The target is the acyl-homoserine-lactone synthase of Acetobacter indonesiensis.

Target sequence: MLYQFSYVQRHAFSKAYAEMLNARAAVCQDRPEWAAHMRYPAGEDVLDHTCNPVYFVSMDEAGRHMASMRIMPTTGDTVLRHNFRDVFTNCPDITSPDVWEYSLFCSSVDTTTPSGRYAAADVTKAVCRRALESGIRQIVGVYDTGLFRIARRLGWEPSTIATDGDTGELLVGVWDVTPLTLRHIAELQLLGV

Starting minibinder sequence: MLEFPEDFTPEDKKALLNALDDTEEIEAKLEEFNKNGKLTPEQKKELLSMFFEKFKKHGGKLR

All structures and binding effects described here are computed predictions, and none has been measured.

What do F4L and F8L, in the binder's opening loop, do together with I26F in helix 2? They are predicted to weaken binding, so the start remains the working design. Binder Phe8 rests against the target's Pro179, Leu180 and Arg183, whereas Phe4 has no lasting contact and Ile26 only grazes target Leu190. A smaller leucine may cover the Phe8 patch less well, but the mutant cannot be placed reliably on the target, leaving its contacts unknown.

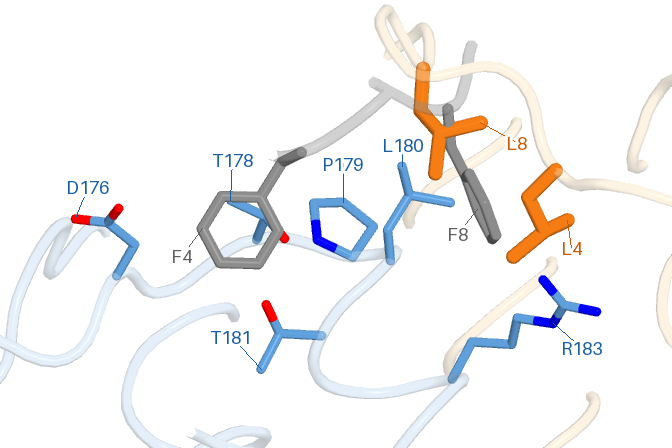
F8L and F4L near target Pro179, Leu180 and Arg183, with old side chains in gray, new ones in orange and target residues in blue. Dashes in these pictures mark polar contacts in a single prediction; a bond that most other predictions lack is treated as absent in the text.

How does the binder fare with I26L in helix 2 and L62I in its closing loop? The pair is predicted to weaken binding and is set aside. The original side chains only brush target Leu190 and Arg183, respectively, and the mutant has no dependable docked structure. Such light contacts do not explain the result.

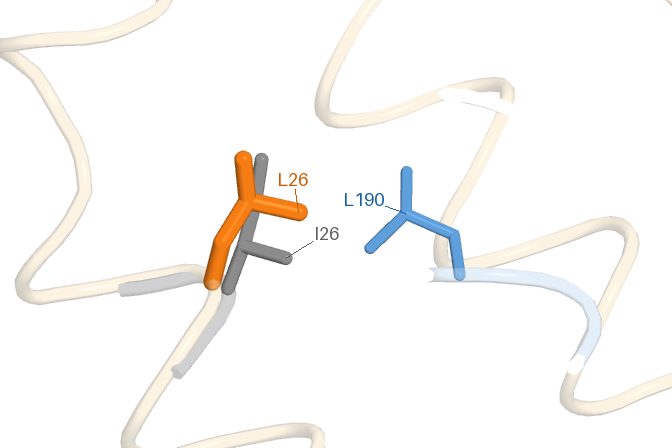
I26L beside target Leu190.

What follows from L16Y in helix 1, K44Q in helix 3 and L62V in the closing loop? Binding is predicted to weaken, and none is kept. Binder Leu16 nestles among target Pro179, Leu182 and Arg183, while Lys44 touches target Leu191 and hydrogen-bonds to its backbone. The mutant's placement is uncertain, but tyrosine may crowd the first site, and the shorter glutamine may fall short of the second.

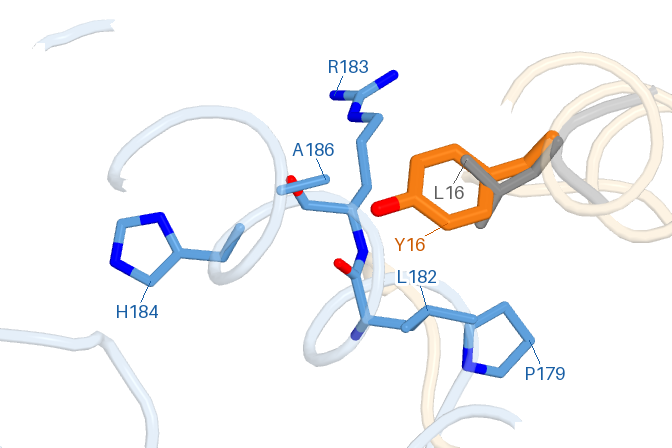
L16Y, overlaid on the working design's pose, near target Pro179, Leu182 and Arg183.

What if M1D at the amino terminus accompanies K13R and L17E in helix 1? This combination is predicted to weaken binding, and the working design stands. Binder Lys13 lies against target Leu132 and Pro179. Binder Leu17 leans on Arg129 and Glu133, with a backbone hydrogen bond to the arginine. Glutamate at 17 could be repelled by target Glu133, though no trustworthy model of the complex shows this.

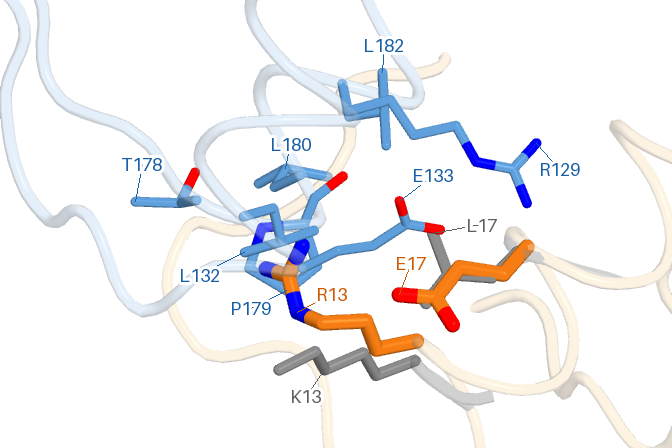
L17E and K13R, overlaid on the working design's pose, near target Arg129, Leu132, Glu133 and Pro179.

How do L20Q in helix 1 and I26W in helix 2 affect the design? They are predicted to weaken binding and are dropped. Binder Leu20 makes a hydrophobic contact with target Leu182, where a polar amide would probably be costly to bury. Tryptophan may also be too bulky beside target Leu190. The mutant's binding geometry remains unresolved.

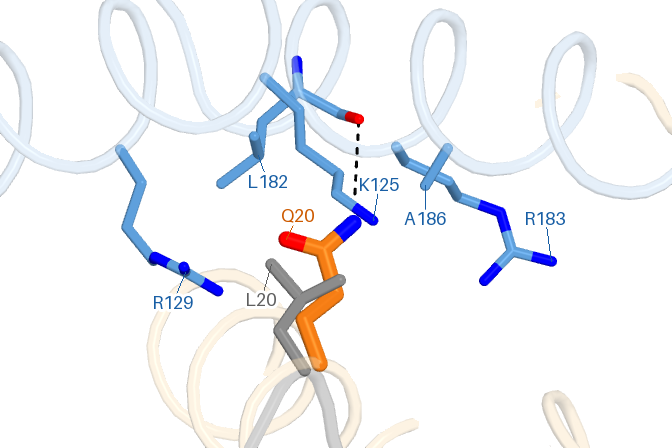
L20Q near target Lys125, Leu182 and Ala186.

What comes of M1Q and D7N in the opening loop, with L20I in helix 1? They are predicted to strengthen binding, and this mutant becomes the working design. Where Leu20 meets only target Leu182, Ile20 also reaches Lys125 and Ala186. Elsewhere, binder Lys13 gains a hydrogen bond to the backbone of Leu132, and binder Glu27 and Leu30 gain contacts with Tyr118 and Leu190, respectively. Binder Phe8 loses target Arg183, and Lys13 loses target Pro179. Positions 1 and 7 make no steady contact before or after, so a better fit of isoleucine's branched shape is plausible, although it is not tested alone.

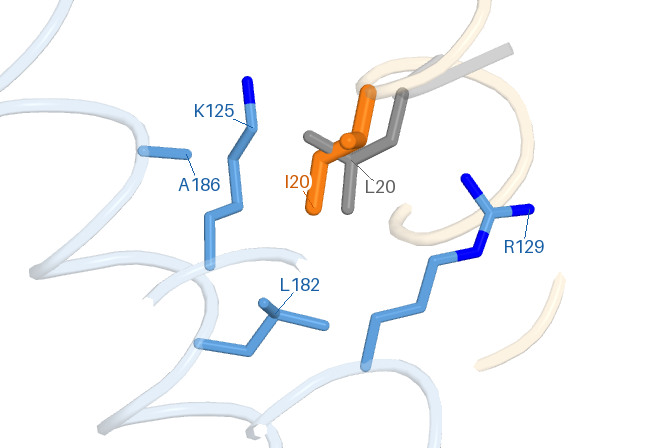
L20I among target Lys125, Arg129, Leu182 and Ala186.

What happens with I26F and E27V in helix 2, plus L48I in helix 3? Binding is predicted to weaken greatly, so none carries forward. In the working design, Ile26 sits against target Leu190, Glu27 touches and hydrogen-bonds to target Tyr118, and Leu48 meets target Glu187 and Leu191. Valine cannot make that hydrogen bond, and the other substitutions may distort the fit, but no convincing bound arrangement emerges to tell these effects apart.

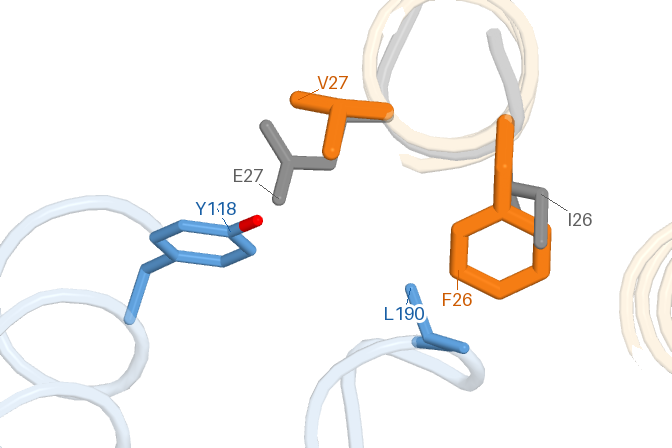
E27V and I26F, overlaid on the working design's pose, near target Tyr118 and Leu190.

How does a mutant with F8V in the opening loop, L30W in helix 2 and F51W in helix 3 compare? Its substitutions are predicted to weaken binding sharply, and it is discarded. Valine may be too short to replace Phe8 on target Pro179 and Leu180. Binder Leu30 and Phe51 share target Leu190, with Phe51 also touching Ala186 and Glu187, so two tryptophans could overcrowd that helix. Their actual contacts cannot be assigned.

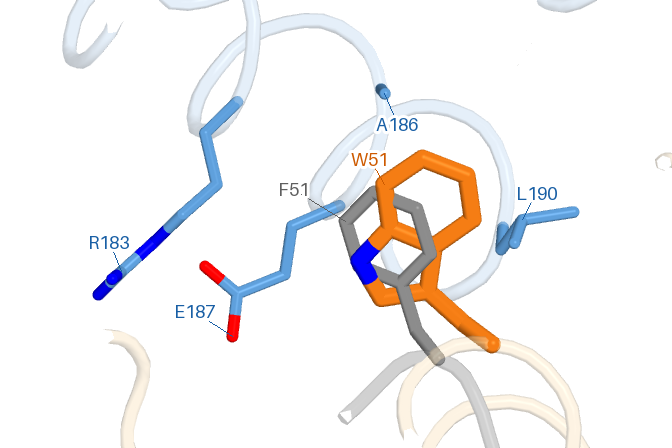
F51W near target Ala186, Glu187 and Leu190.

What is the effect of F4L and E6L in the opening loop, with L17S in helix 1? They are predicted to weaken binding substantially and are not retained. Binder Phe4 now lies against target Arg183, while Glu6 just skims target Leu180. The mutant gives no reliable complex, but it removes an aromatic ring suited to stacking on arginine, and serine is probably too small to replace Leu17 across target Arg129 and Glu133.

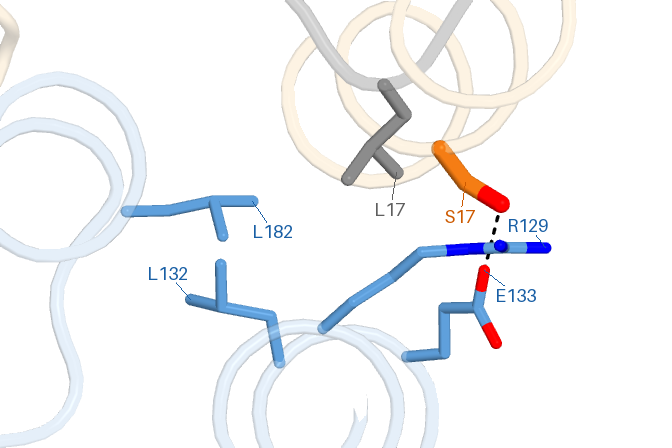
L17S near target Arg129, Leu132 and Glu133.

What about L17E in helix 1, with L48R and F51E in helix 3? A large weakening of binding is predicted, leaving the working design as it is. All three put charges in place of hydrophobic interface residues. Glutamates at 17 and 51 would face the target's acidic Glu133 and Glu187, and Arg48 may cover target Leu191 poorly. These are inferences from the old contacts, since the new ones are undetermined.

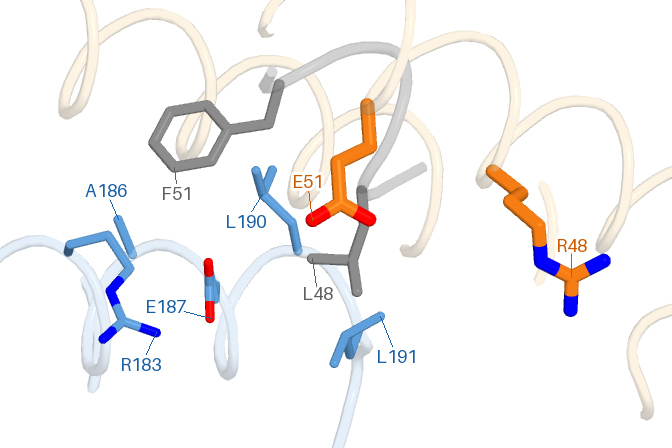
F51E and L48R, overlaid on the working design's pose, near target Glu187, Leu190 and Leu191.

What do Q1M at the amino terminus and L30R in helix 2 do? They are predicted to strengthen binding greatly, and both enter the working design. Leu30 simply rests on target Leu190, whereas Arg30 hydrogen-bonds to the backbone of target Gln189 and Leu190. These lie at the end of a helix, where exposed carbonyl oxygens suit a positively charged donor. Binder Leu47 also gains target Leu191, while Phe51 loses target Ala186. Position 1 still has no steady contact, making arginine the likelier cause, though the two changes are not separated.

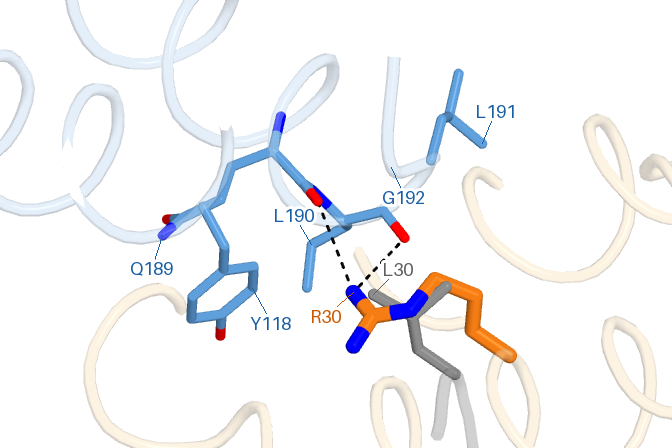
L30R near target Gln189, Leu190 and Leu191.

How does N7D alone, in the opening loop, affect things? Predicted binding is essentially unchanged, and the working design keeps Asn7. Neither side chain holds a contact with the target, which suggests that D7N contributes little to the earlier gain.

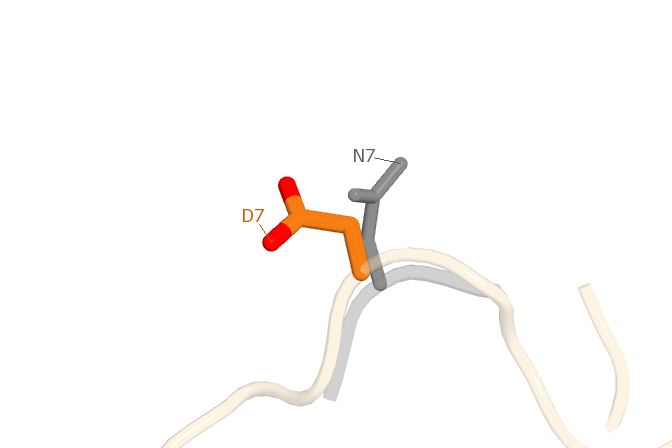
N7D, with no target residue close enough to be drawn.

What results from R30M in helix 2 and L48F in helix 3? The pair is predicted to weaken binding severely and is rejected. Methionine cannot reproduce the hydrogen bonds from Arg30 to the target backbone, and a rigid phenylalanine may fit target Glu187 and Leu191 less well than leucine does. The mutant has no well-defined position on the target, and either substitution could be responsible.

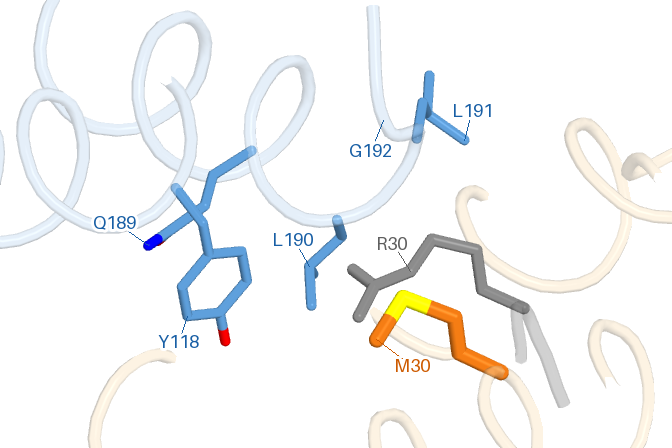
R30M near target Gln189 and Leu190.

What does E27Y in helix 2 do by itself? It is predicted to strengthen binding and joins the working design. Glu27 offers a hydrogen bond to target Tyr118, whereas Tyr27 lies against both Tyr118 and Leu190 of the target. As the only substitution, it accounts for the gain, probably because a ring covering these two side chains is worth more than the lost polar bond.

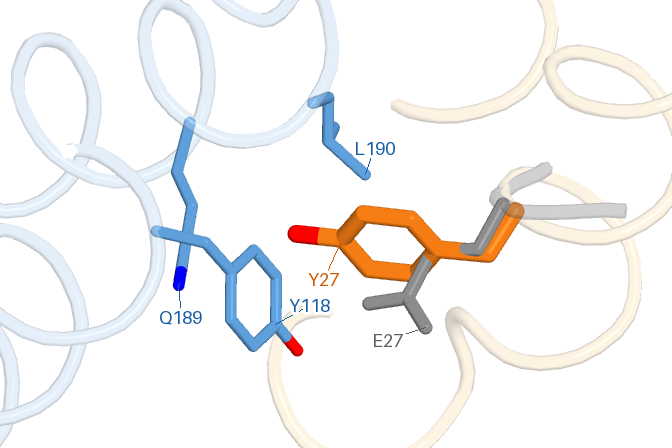
E27Y near target Tyr118, Gln189 and Leu190.

How does the design respond to L17I in helix 1 and F55L in helix 3? Binding is predicted to weaken greatly, and neither is adopted. Ile17 keeps target Glu133 but loses Arg129. Leu55 reaches target Arg183, where Phe55 has no steady contact, and binder Tyr27 trades its contact with Tyr118 for a hydrogen bond to Gln189. The lost packing apparently outweighs the additions.

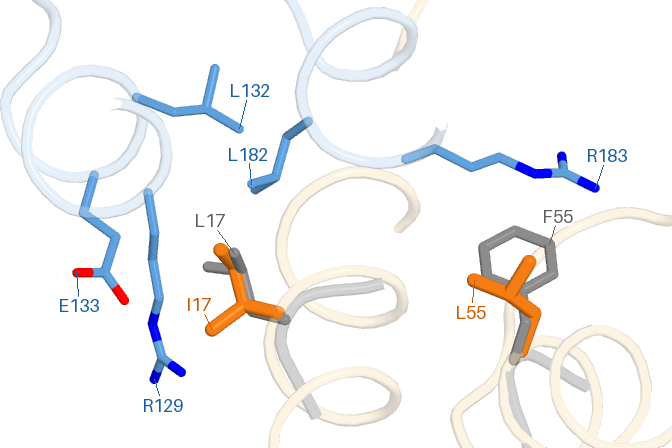
L17I and F55L near target Arg129, Glu133 and Arg183.

What if F4L in the opening loop is paired with L17Q in helix 1? Together they are predicted to weaken binding sharply, so the working design stays. Binder position 4 shifts from target Arg183 to Leu180. Gln17 still touches target Arg129 and Glu133 and adds hydrogen bonds to Arg129. Binder Lys13, Ile20 and Leu47 gain contacts too, while Thr23 loses target Leu190. The contacts do not readily explain so large a drop, though losing the ring at 4 or partly burying an amide at 17 may be costly.

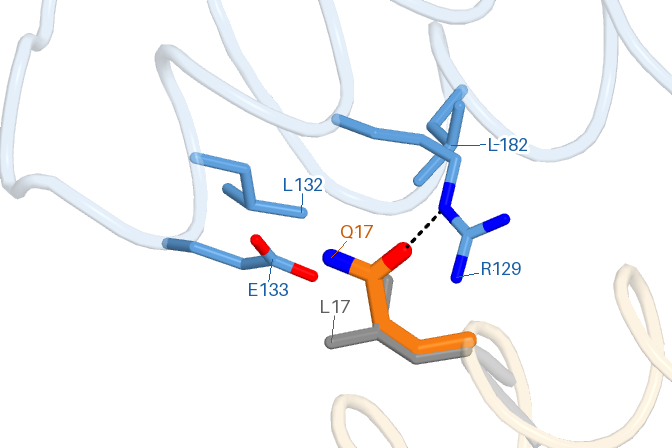
L17Q near target Arg129, Leu132 and Glu133.

The best design of the series carries D7N, L20I, E27Y and L30R, which together are predicted to strengthen binding greatly over the start.

Final sequence: MLEFPENFTPEDKKALLNAIDDTEEIYAKREEFNKNGKLTPEQKKELLSMFFEKFKKHGGKLR

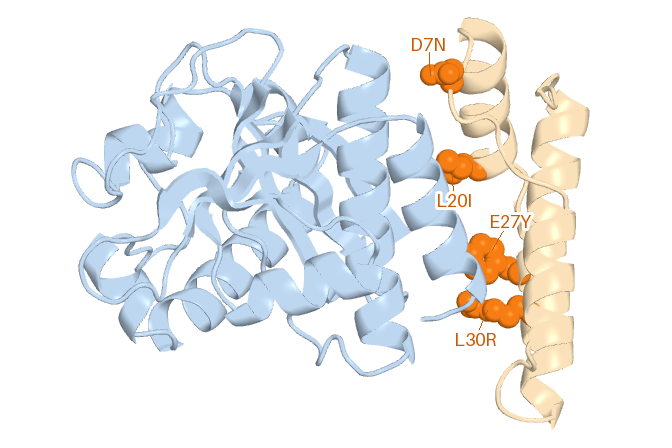
The whole final complex, with the target in pale blue, the binder in pale orange and side chains that differ from the start as orange spheres.

The predictions favor a largely hydrophobic binder face along the target helix from Pro179 to Leu191. Binder Phe4, Phe8 and Leu16 cover its beginning, Ile20 meets its middle, and Thr23, Ile26, Leu39, Lys44, Leu47, Leu48 and Phe51 gather around target Glu187, Leu190 and Leu191. At that end, the models favor an aromatic ring at binder position 27, spanning target Tyr118 and Leu190, and arginine at 30 to bond with the backbone. Against the target's other helix, they favor leucine at 17, alongside a hydrogen bond from binder Lys13 to the Leu132 backbone and a salt bridge from binder Asp21 to Arg129.

Binder position 7 accepts asparagine or aspartate. The predictions disfavor mutants that replace Leu17, Ile26 or Leu48, even conservatively, that remove the rings at 4 or 8, that enlarge 16 or 51, or that make 20 or 51 polar. Each of these warnings comes from combined substitutions, so the cost of any single one remains uncertain.